Interviewer: The target is a glutamyl-tRNA amidotransferase from the Terrabacteria group, possibly just one domain of it, and the binder is a 66-residue minibinder.

Target sequence: MKERLQKDLISAMKEHNRKKADTIKSVKAAIQMEEINSKKELSEEEMLSIVTKQVKLRKDAVKDFEKAGRQDLIDSYNEEIDILNEYLPKPLTMEEINSIIDEAFNVVNPKAQSDMGKIMKEISPKLKNRADMGEVNKIIKEKLSQI

Starting design: MSPRERAEELARRVREESERTGAPKFHLVRQAIRFLLRAPELSEAEKREMIRVLEEQFREEMEAAQ

This is the structural model for those sequences.
């Protein structure tokens, strides 16, 4: 991933694509800071987790900018989310997510909202970096309420 | 501590953080704006003035990004 990020940064700068270049720089900075703090080189999986967090932080910030009516910042963050998503595994479709959730319900056989943790433990390895866990959590809560 | 003085201090911290971490100034300015929007102790007038000063301090960076 580091080699790809560096290559894409150089390419974005040569093309004068400042949005893409700045987005890549922010990811590289986050990776560098984590390597300094942990005193180790990050694995591919750890770097994917950083990019996933960068996407989530932007999605959450968009909610605050919506409340403030800042469409300029909303549009800017949405463009950056699209750029970052190219570094992540292909996201699961809603059909794939629902299938994974349904399988987990069959395995766990939950009886109450208190079984949420059991469902999450079953699905988490299958959804890592491929789904919005906030949306997944909402779907599971709704299905549990129907028991 | 006037809204202008507080915004100028925040601008200084953005520049220092960018130099320290390599993060683009535009990225950090947007995080600072979000922080200000969420601050319950600031009036709406204070938020607007601080954000205005912050964006002027980084006008070139903000314009280049959009």
């Amino acid at each position: 991933m580091k080699e790809r990020l560096q290559k894409d940064l150089i390419s974005a700068m040569k093309e004068h694509n400042r949005k893409k270049a700045d987005t890549i720089k922010s990811v590289k900075a986050a990776i560098q800071m984590e390597e300094i703090n942990s005193k180790k080189e990050l694995s591919e999986e750890e770097m994917l987790s950083i990019v996933t967090k960068q996407v989530k932080l932007r999605k959450d910030a968009v909610k605050d900018f919506e409340k403030a009516g800042r469409q300029d910042l909303i549009d800017s963050y949405n463009e950056e989310i699209d750029i970052l998503n190219e570094y992540l595994p292909k996201p699961l479709t809603m059909e794939e997510i629902n299938s994974i959730i349904d399988e987990a319900f069959n395995v766990v056989n939950p009886k109450a909202q208190s079984d949420m943790g059991k469902i999450m433990k079953e699905i988490s390895p299958k959804l890592k970096n491929r789904a919005d866990m906030g949306e997944v959590n909402k779907i599971i809560k709704e299905k549990l309420s129907q028991i | 501590m006037s809204p202008r003085e507080r915004a100028e201090e925040l601008a200084r911290r953005v520049r220092e953080e960018s130099e320290r971490t390599g993060a683009p100034k535009f990225h950090l300015v947007r995080q600072a704006i979000r922080f200000l929007l969420r601050a319950p102790e600031l009036s709406e007038a204070e938020k607007r003035e601080m954000i205005r000063v912050l964006e002027e301090q980084f006008r070139e960076e903000m314009e280049a990004a959009q």

How does the binder sit?

Designer: Mostly along its second helix. Binder Arg30 reaches target Glu80, Ile33 and Leu37 meet a hydrophobic patch formed by target Leu73, Phe65 and Ala68, and Arg34 and Arg38 lie against target Asp64. From the third helix, binder Glu55 pairs with target Arg70. All structures and binding changes here are computed predictions, not measurements.

Interviewer: Is the binder predicted to be weaker or stronger with I33L+L37P?

Designer: Much weaker, with no reliable pose. Both positions cover the target's hydrophobic patch. Proline probably disrupts the second helix, though the effects of the two substitutions can't be separated.

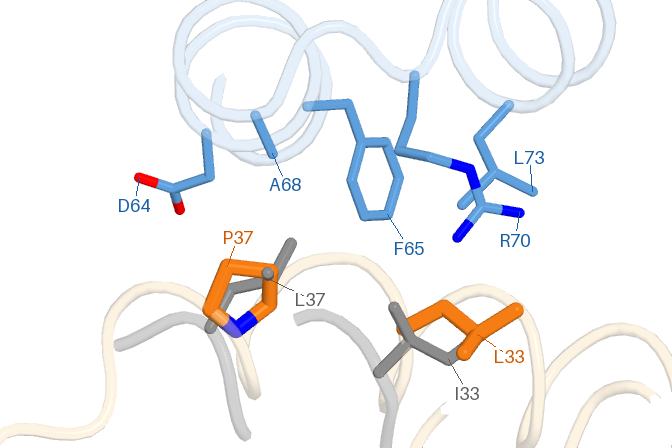
I33L+L37P overlaid on the earlier pose near target Phe65, Ala68 and Leu73, with old side chains gray, new ones orange and target residues blue. The close-ups each come from a single predicted structure, whose polar contacts are dashed; some don't hold up in repeat predictions, and the text doesn't count them.

Interviewer: Does R30E+E61N outperform the working design, still our starting sequence, in predicted binding?

Designer: No, it underperforms. Binder position 30 still contacts target Leu73, Ser76 and Tyr77, but its salt bridge to Glu80 becomes a meeting of like charges. That is a plausible cause, although Asn61, which grazes target Arg18, may contribute.

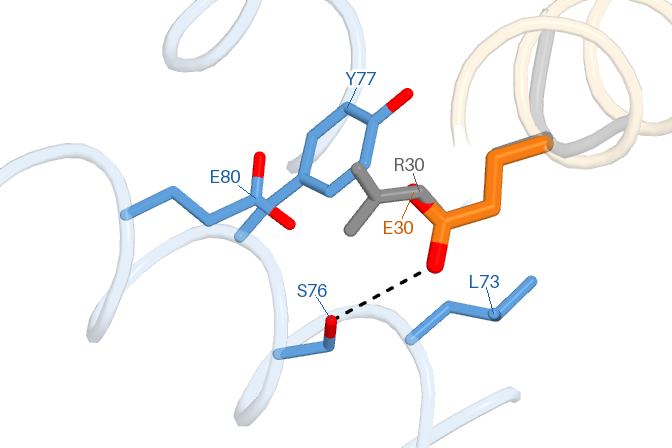
R30E beside target Leu73, Ser76, Tyr77 and Glu80.

Interviewer: Does P24K compromise predicted binding?

Designer: No, it roughly matches the working design, which stays. The loop proline rests against target Asp22, Lys25 and Ser26. Lysine forms a salt bridge with Asp22 but approaches the positive Lys25, so gain and cost may cancel.

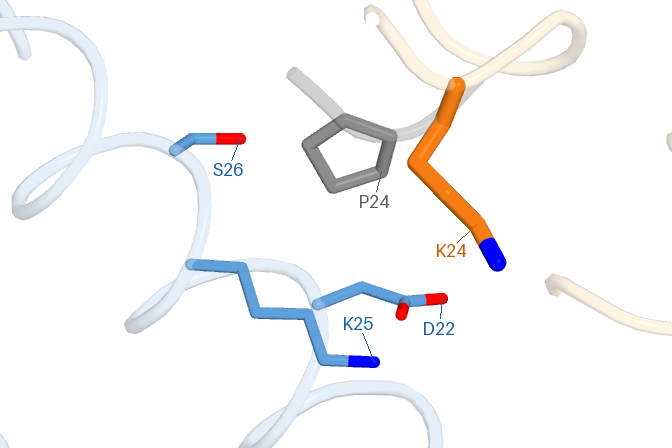
P24K beside target Asp22, Lys25 and Ser26.

Interviewer: Is T21M+P24K expected to be a stronger binder or a weaker one?

Designer: Neither; it comes out about equivalent and isn't kept. Methionine loses the threonine's contact with target Met33, and binder Lys24 sits near target Lys25 without its salt bridge. This edge of the interface seems tolerant.

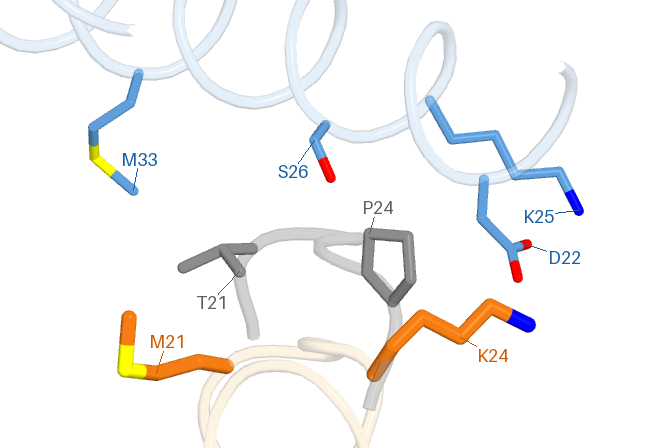
T21M+P24K with target Asp22, Lys25, Ser26 and Met33.

Interviewer: Does I33V+A65V give better predicted affinity?

Designer: No, far poorer, and no dependable pose emerges. Originally, binder Ile33 touches target Leu73, and the backbone of binder Ala65 hydrogen-bonds to target Lys19. Valine shortens the first side chain and is less suited to a helix than alanine, so either could be responsible.

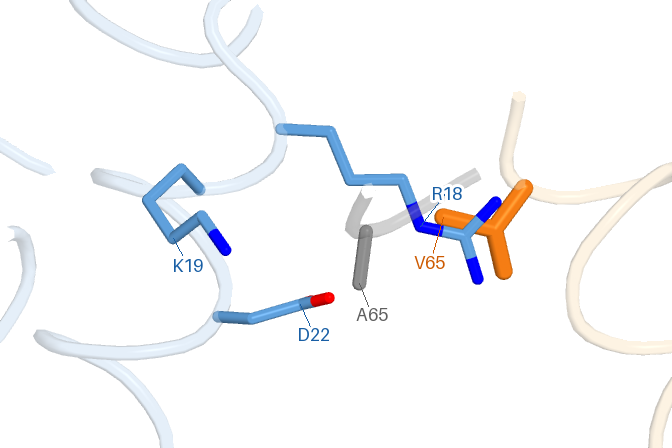
A65V overlaid on the earlier pose near target Arg18, Lys19 and Asp22.

Interviewer: Weaker or stronger in the model with E55L alone?

Designer: Much weaker; the binder's placement becomes uncertain. Leucine removes a negative charge near target Asp72, but also the salt bridge to target Arg70. I infer that this bridge helps anchor the third helix.

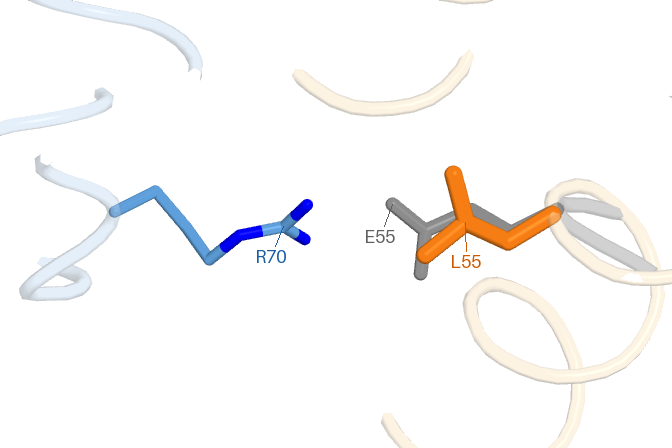
E55L overlaid on the earlier pose beside target Arg70.

Interviewer: Is R34E predicted to outperform the working design?

Designer: No, it falls far behind, without a convincing pose. The arginine lies across target Asp60, Ala61, Asp64 and Phe65, forming a salt bridge with Asp64. Glutamate offers less packing surface and is probably repelled by both aspartates.

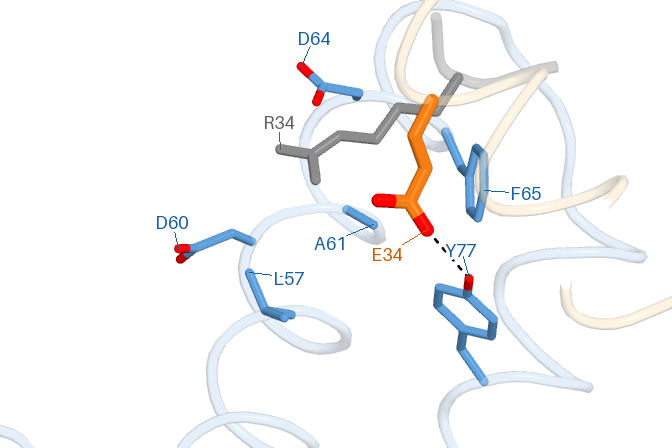
R34E among target Leu57, Asp60, Ala61, Asp64 and Phe65.

Interviewer: Does R34W+R59E compromise predicted binding?

Designer: No, it's an improvement, and becomes the working design. Tryptophan keeps the arginine's packing partners, adds target Leu57 and hydrogen-bonds to Asp64. A broad ring with a hydrogen-bond donor seems to suit this partly hydrophobic, partly acidic surface. Binder position 59 has no lasting target contact either way, but its contribution can't be excluded.

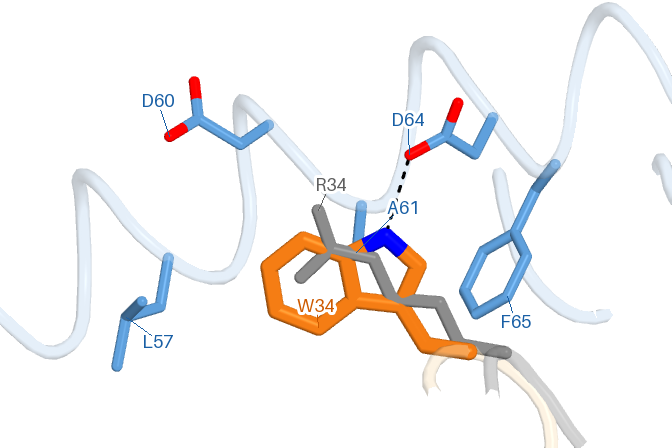
R34W among target Leu57, Asp60, Ala61, Asp64 and Phe65.

Interviewer: Which better describes E17A in the predictions, stronger or weaker?

Designer: Neither, so the working design stands. This first-helix position makes no consistent target contact as glutamate or alanine.

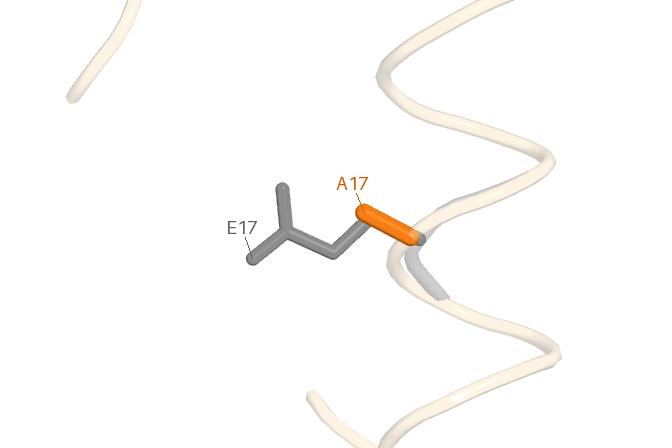
E17A, with no target residue close enough to draw.

Interviewer: Does Q66L give better computed affinity?

Designer: Yes, better, and it joins the working design. The binder's terminal glutamine only brushes target Asp72, whereas leucine settles against Asp72 and Leu73. Binder Phe26 also gains contact with target Leu73 and Ser76, while binder His27 loses its hydrogen bond to target Arg58. Fuller hydrophobic coverage of Leu73 probably explains the gain.

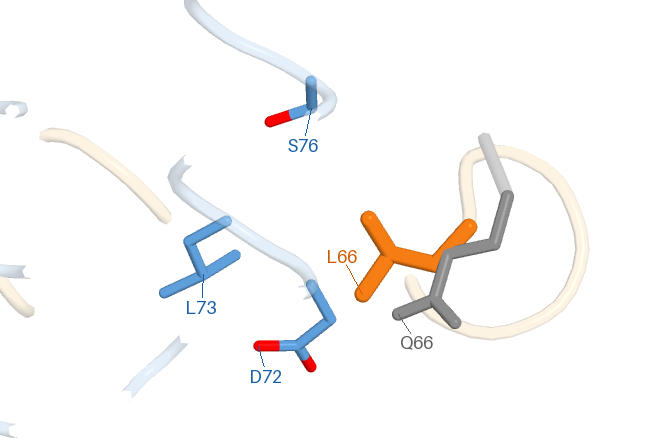
Q66L beside target Asp72, Leu73 and Ser76.

Interviewer: Is the binder expected to be weaker or stronger with P24K+R38M?

Designer: Much weaker, with no trustworthy pose. In the working design, binder Arg38 forms a salt bridge with target Asp64, which methionine cannot do. P24K was tolerated earlier, so I suspect R38M, though the surrounding design has since changed.

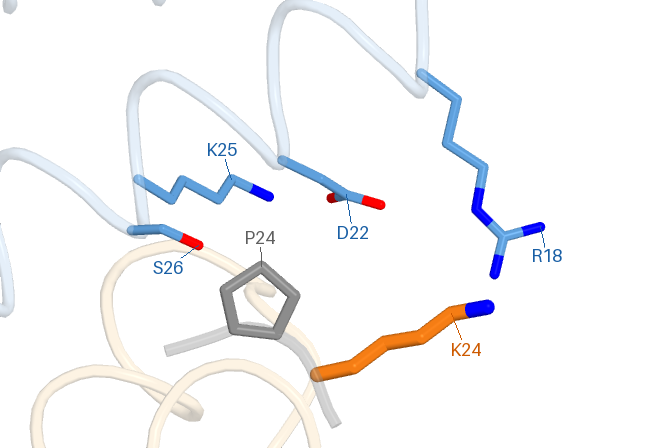
P24K near target Arg18, Asp22, Lys25 and Ser26.

Interviewer: Does R38H outperform the working design in modelled binding?

Designer: No, it underperforms by a wide margin. Histidine still touches and hydrogen-bonds to target Asp64, but the salt bridge is gone. Together with the methionine variant, this suggests the position needs arginine's charge or reach.

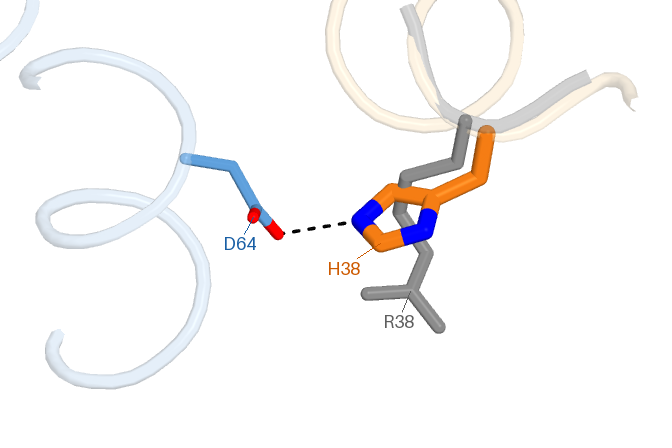
R38H beside target Asp64.

Interviewer: Does A23D compromise predicted binding?

Designer: Yes, it does. The loop alanine only skims target Ala29, while aspartate contacts it and hydrogen-bonds to target Ser26. However, binder Phe26 comes away from target Leu73 and Ser76, and binder His27 trades its hydrogen bond with target Glu80 for one with Arg58. The local gain apparently costs better contacts elsewhere.

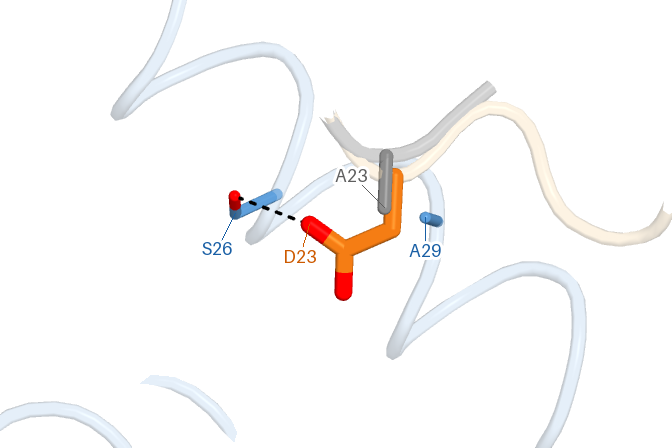
A23D beside target Ser26 and Ala29.

Interviewer: Is F26M+I33D predicted to be a stronger binder or a weaker one?

Designer: A far weaker one. Methionine loses the ring's contacts with target Leu73 and Ser76. Binder Ile33, by now resting on target Phe65, gives way to a charged residue that hardly reaches Leu73, and binder Leu66 loses its packing too. Both substitutions plausibly uncover the hydrophobic patch.

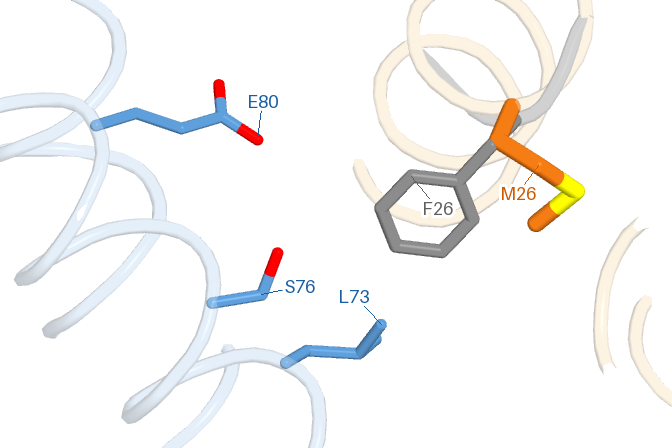
F26M near target Leu73, Ser76 and Glu80.

Interviewer: Does R30E+E61Q improve the expected affinity?

Designer: No, it's far poorer. Again a glutamate faces target Glu80 in place of a salt bridge, and binder positions 26, 30 and 33 all lose hydrophobic contacts. Binder Gln61 has no stable target contact. Repulsion fits both R30E variants, but each also alters position 61.

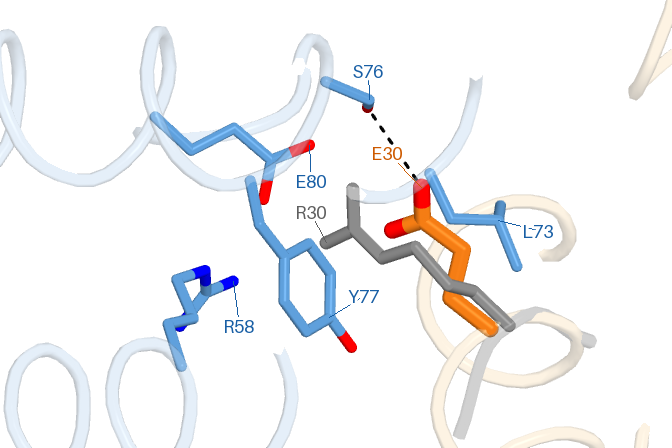
R30E among target Arg58, Leu73, Ser76, Tyr77 and Glu80.

Interviewer: Weaker or stronger in the model with R20D?

Designer: Neither, and it isn't carried forward. Both side chains only graze target Gln32, so charge seems to matter little here.

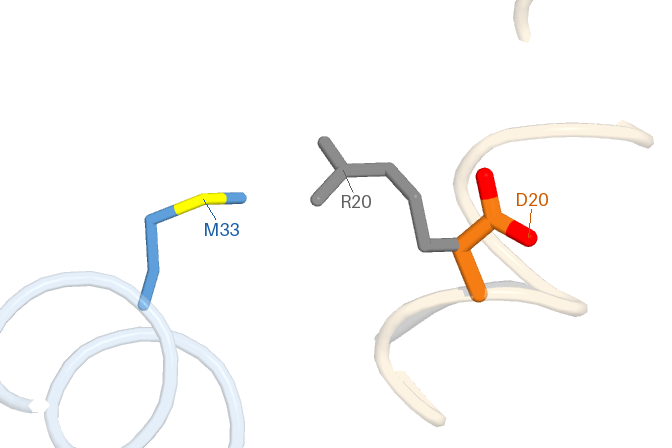
R20D near target Met33.

Interviewer: Is E61R predicted to outperform the working design?

Designer: No, it does much worse. Neither side chain holds a target contact, so direct interactions don't explain it. Binder Phe26 loses its packing and binder Arg30 ends up near target Lys19, hinting at an indirect shift. This also means position 61 could account for some of the loss in the R30E variants.

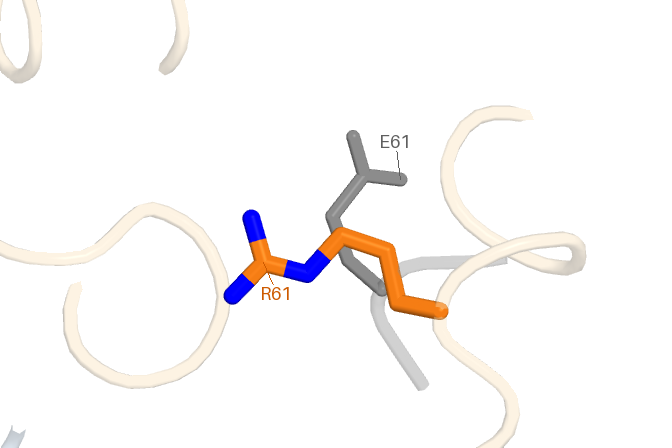
E61R, with no target residue close enough to draw.

Interviewer: Which design comes out best overall?

Designer: The one carrying R34W+R59E+Q66L. It is predicted to bind far better than the start, with a confidently modelled interface.

Final design: MSPRERAEELARRVREESERTGAPKFHLVRQAIWFLLRAPELSEAEKREMIRVLEEQFEEEMEAAL

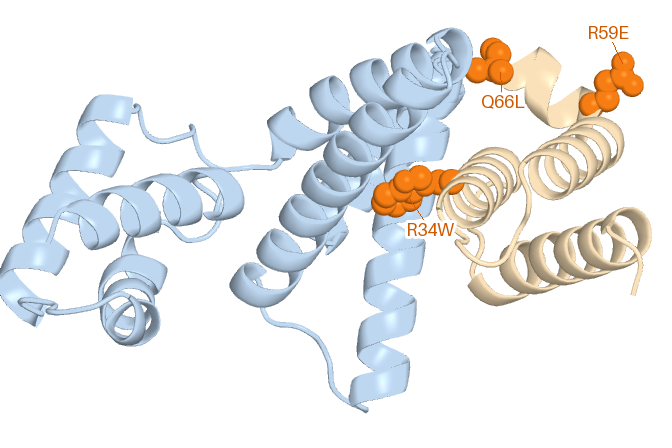
The final complex, with the target pale blue, the binder pale orange and side chains that differ from the start as orange spheres.

Interviewer: What does this target want from a binder?

Designer: The predictions favor an intact second helix and hydrophobic cover for the target's patch: binder Ile33 and Leu37 on Phe65, and binder Phe26 and Leu66 on Leu73. At binder position 34, they favor a large side chain that can donate a hydrogen bond to target Asp64, as tryptophan does. Around that core, they favor complementary charges: binder Arg38 with target Asp64, binder Glu55 with target Arg70, and probably binder Arg30 with target Glu80.

They argue against acidic residues facing the target's acids or hydrophobic patch, proline within the binding helix, and new contacts that come at the expense of Phe26's packing. Binder positions 17, 20, 21 and 24 appear tolerant of the substitutions tried, while Glu61 is best retained even though it makes no steady contact with the target.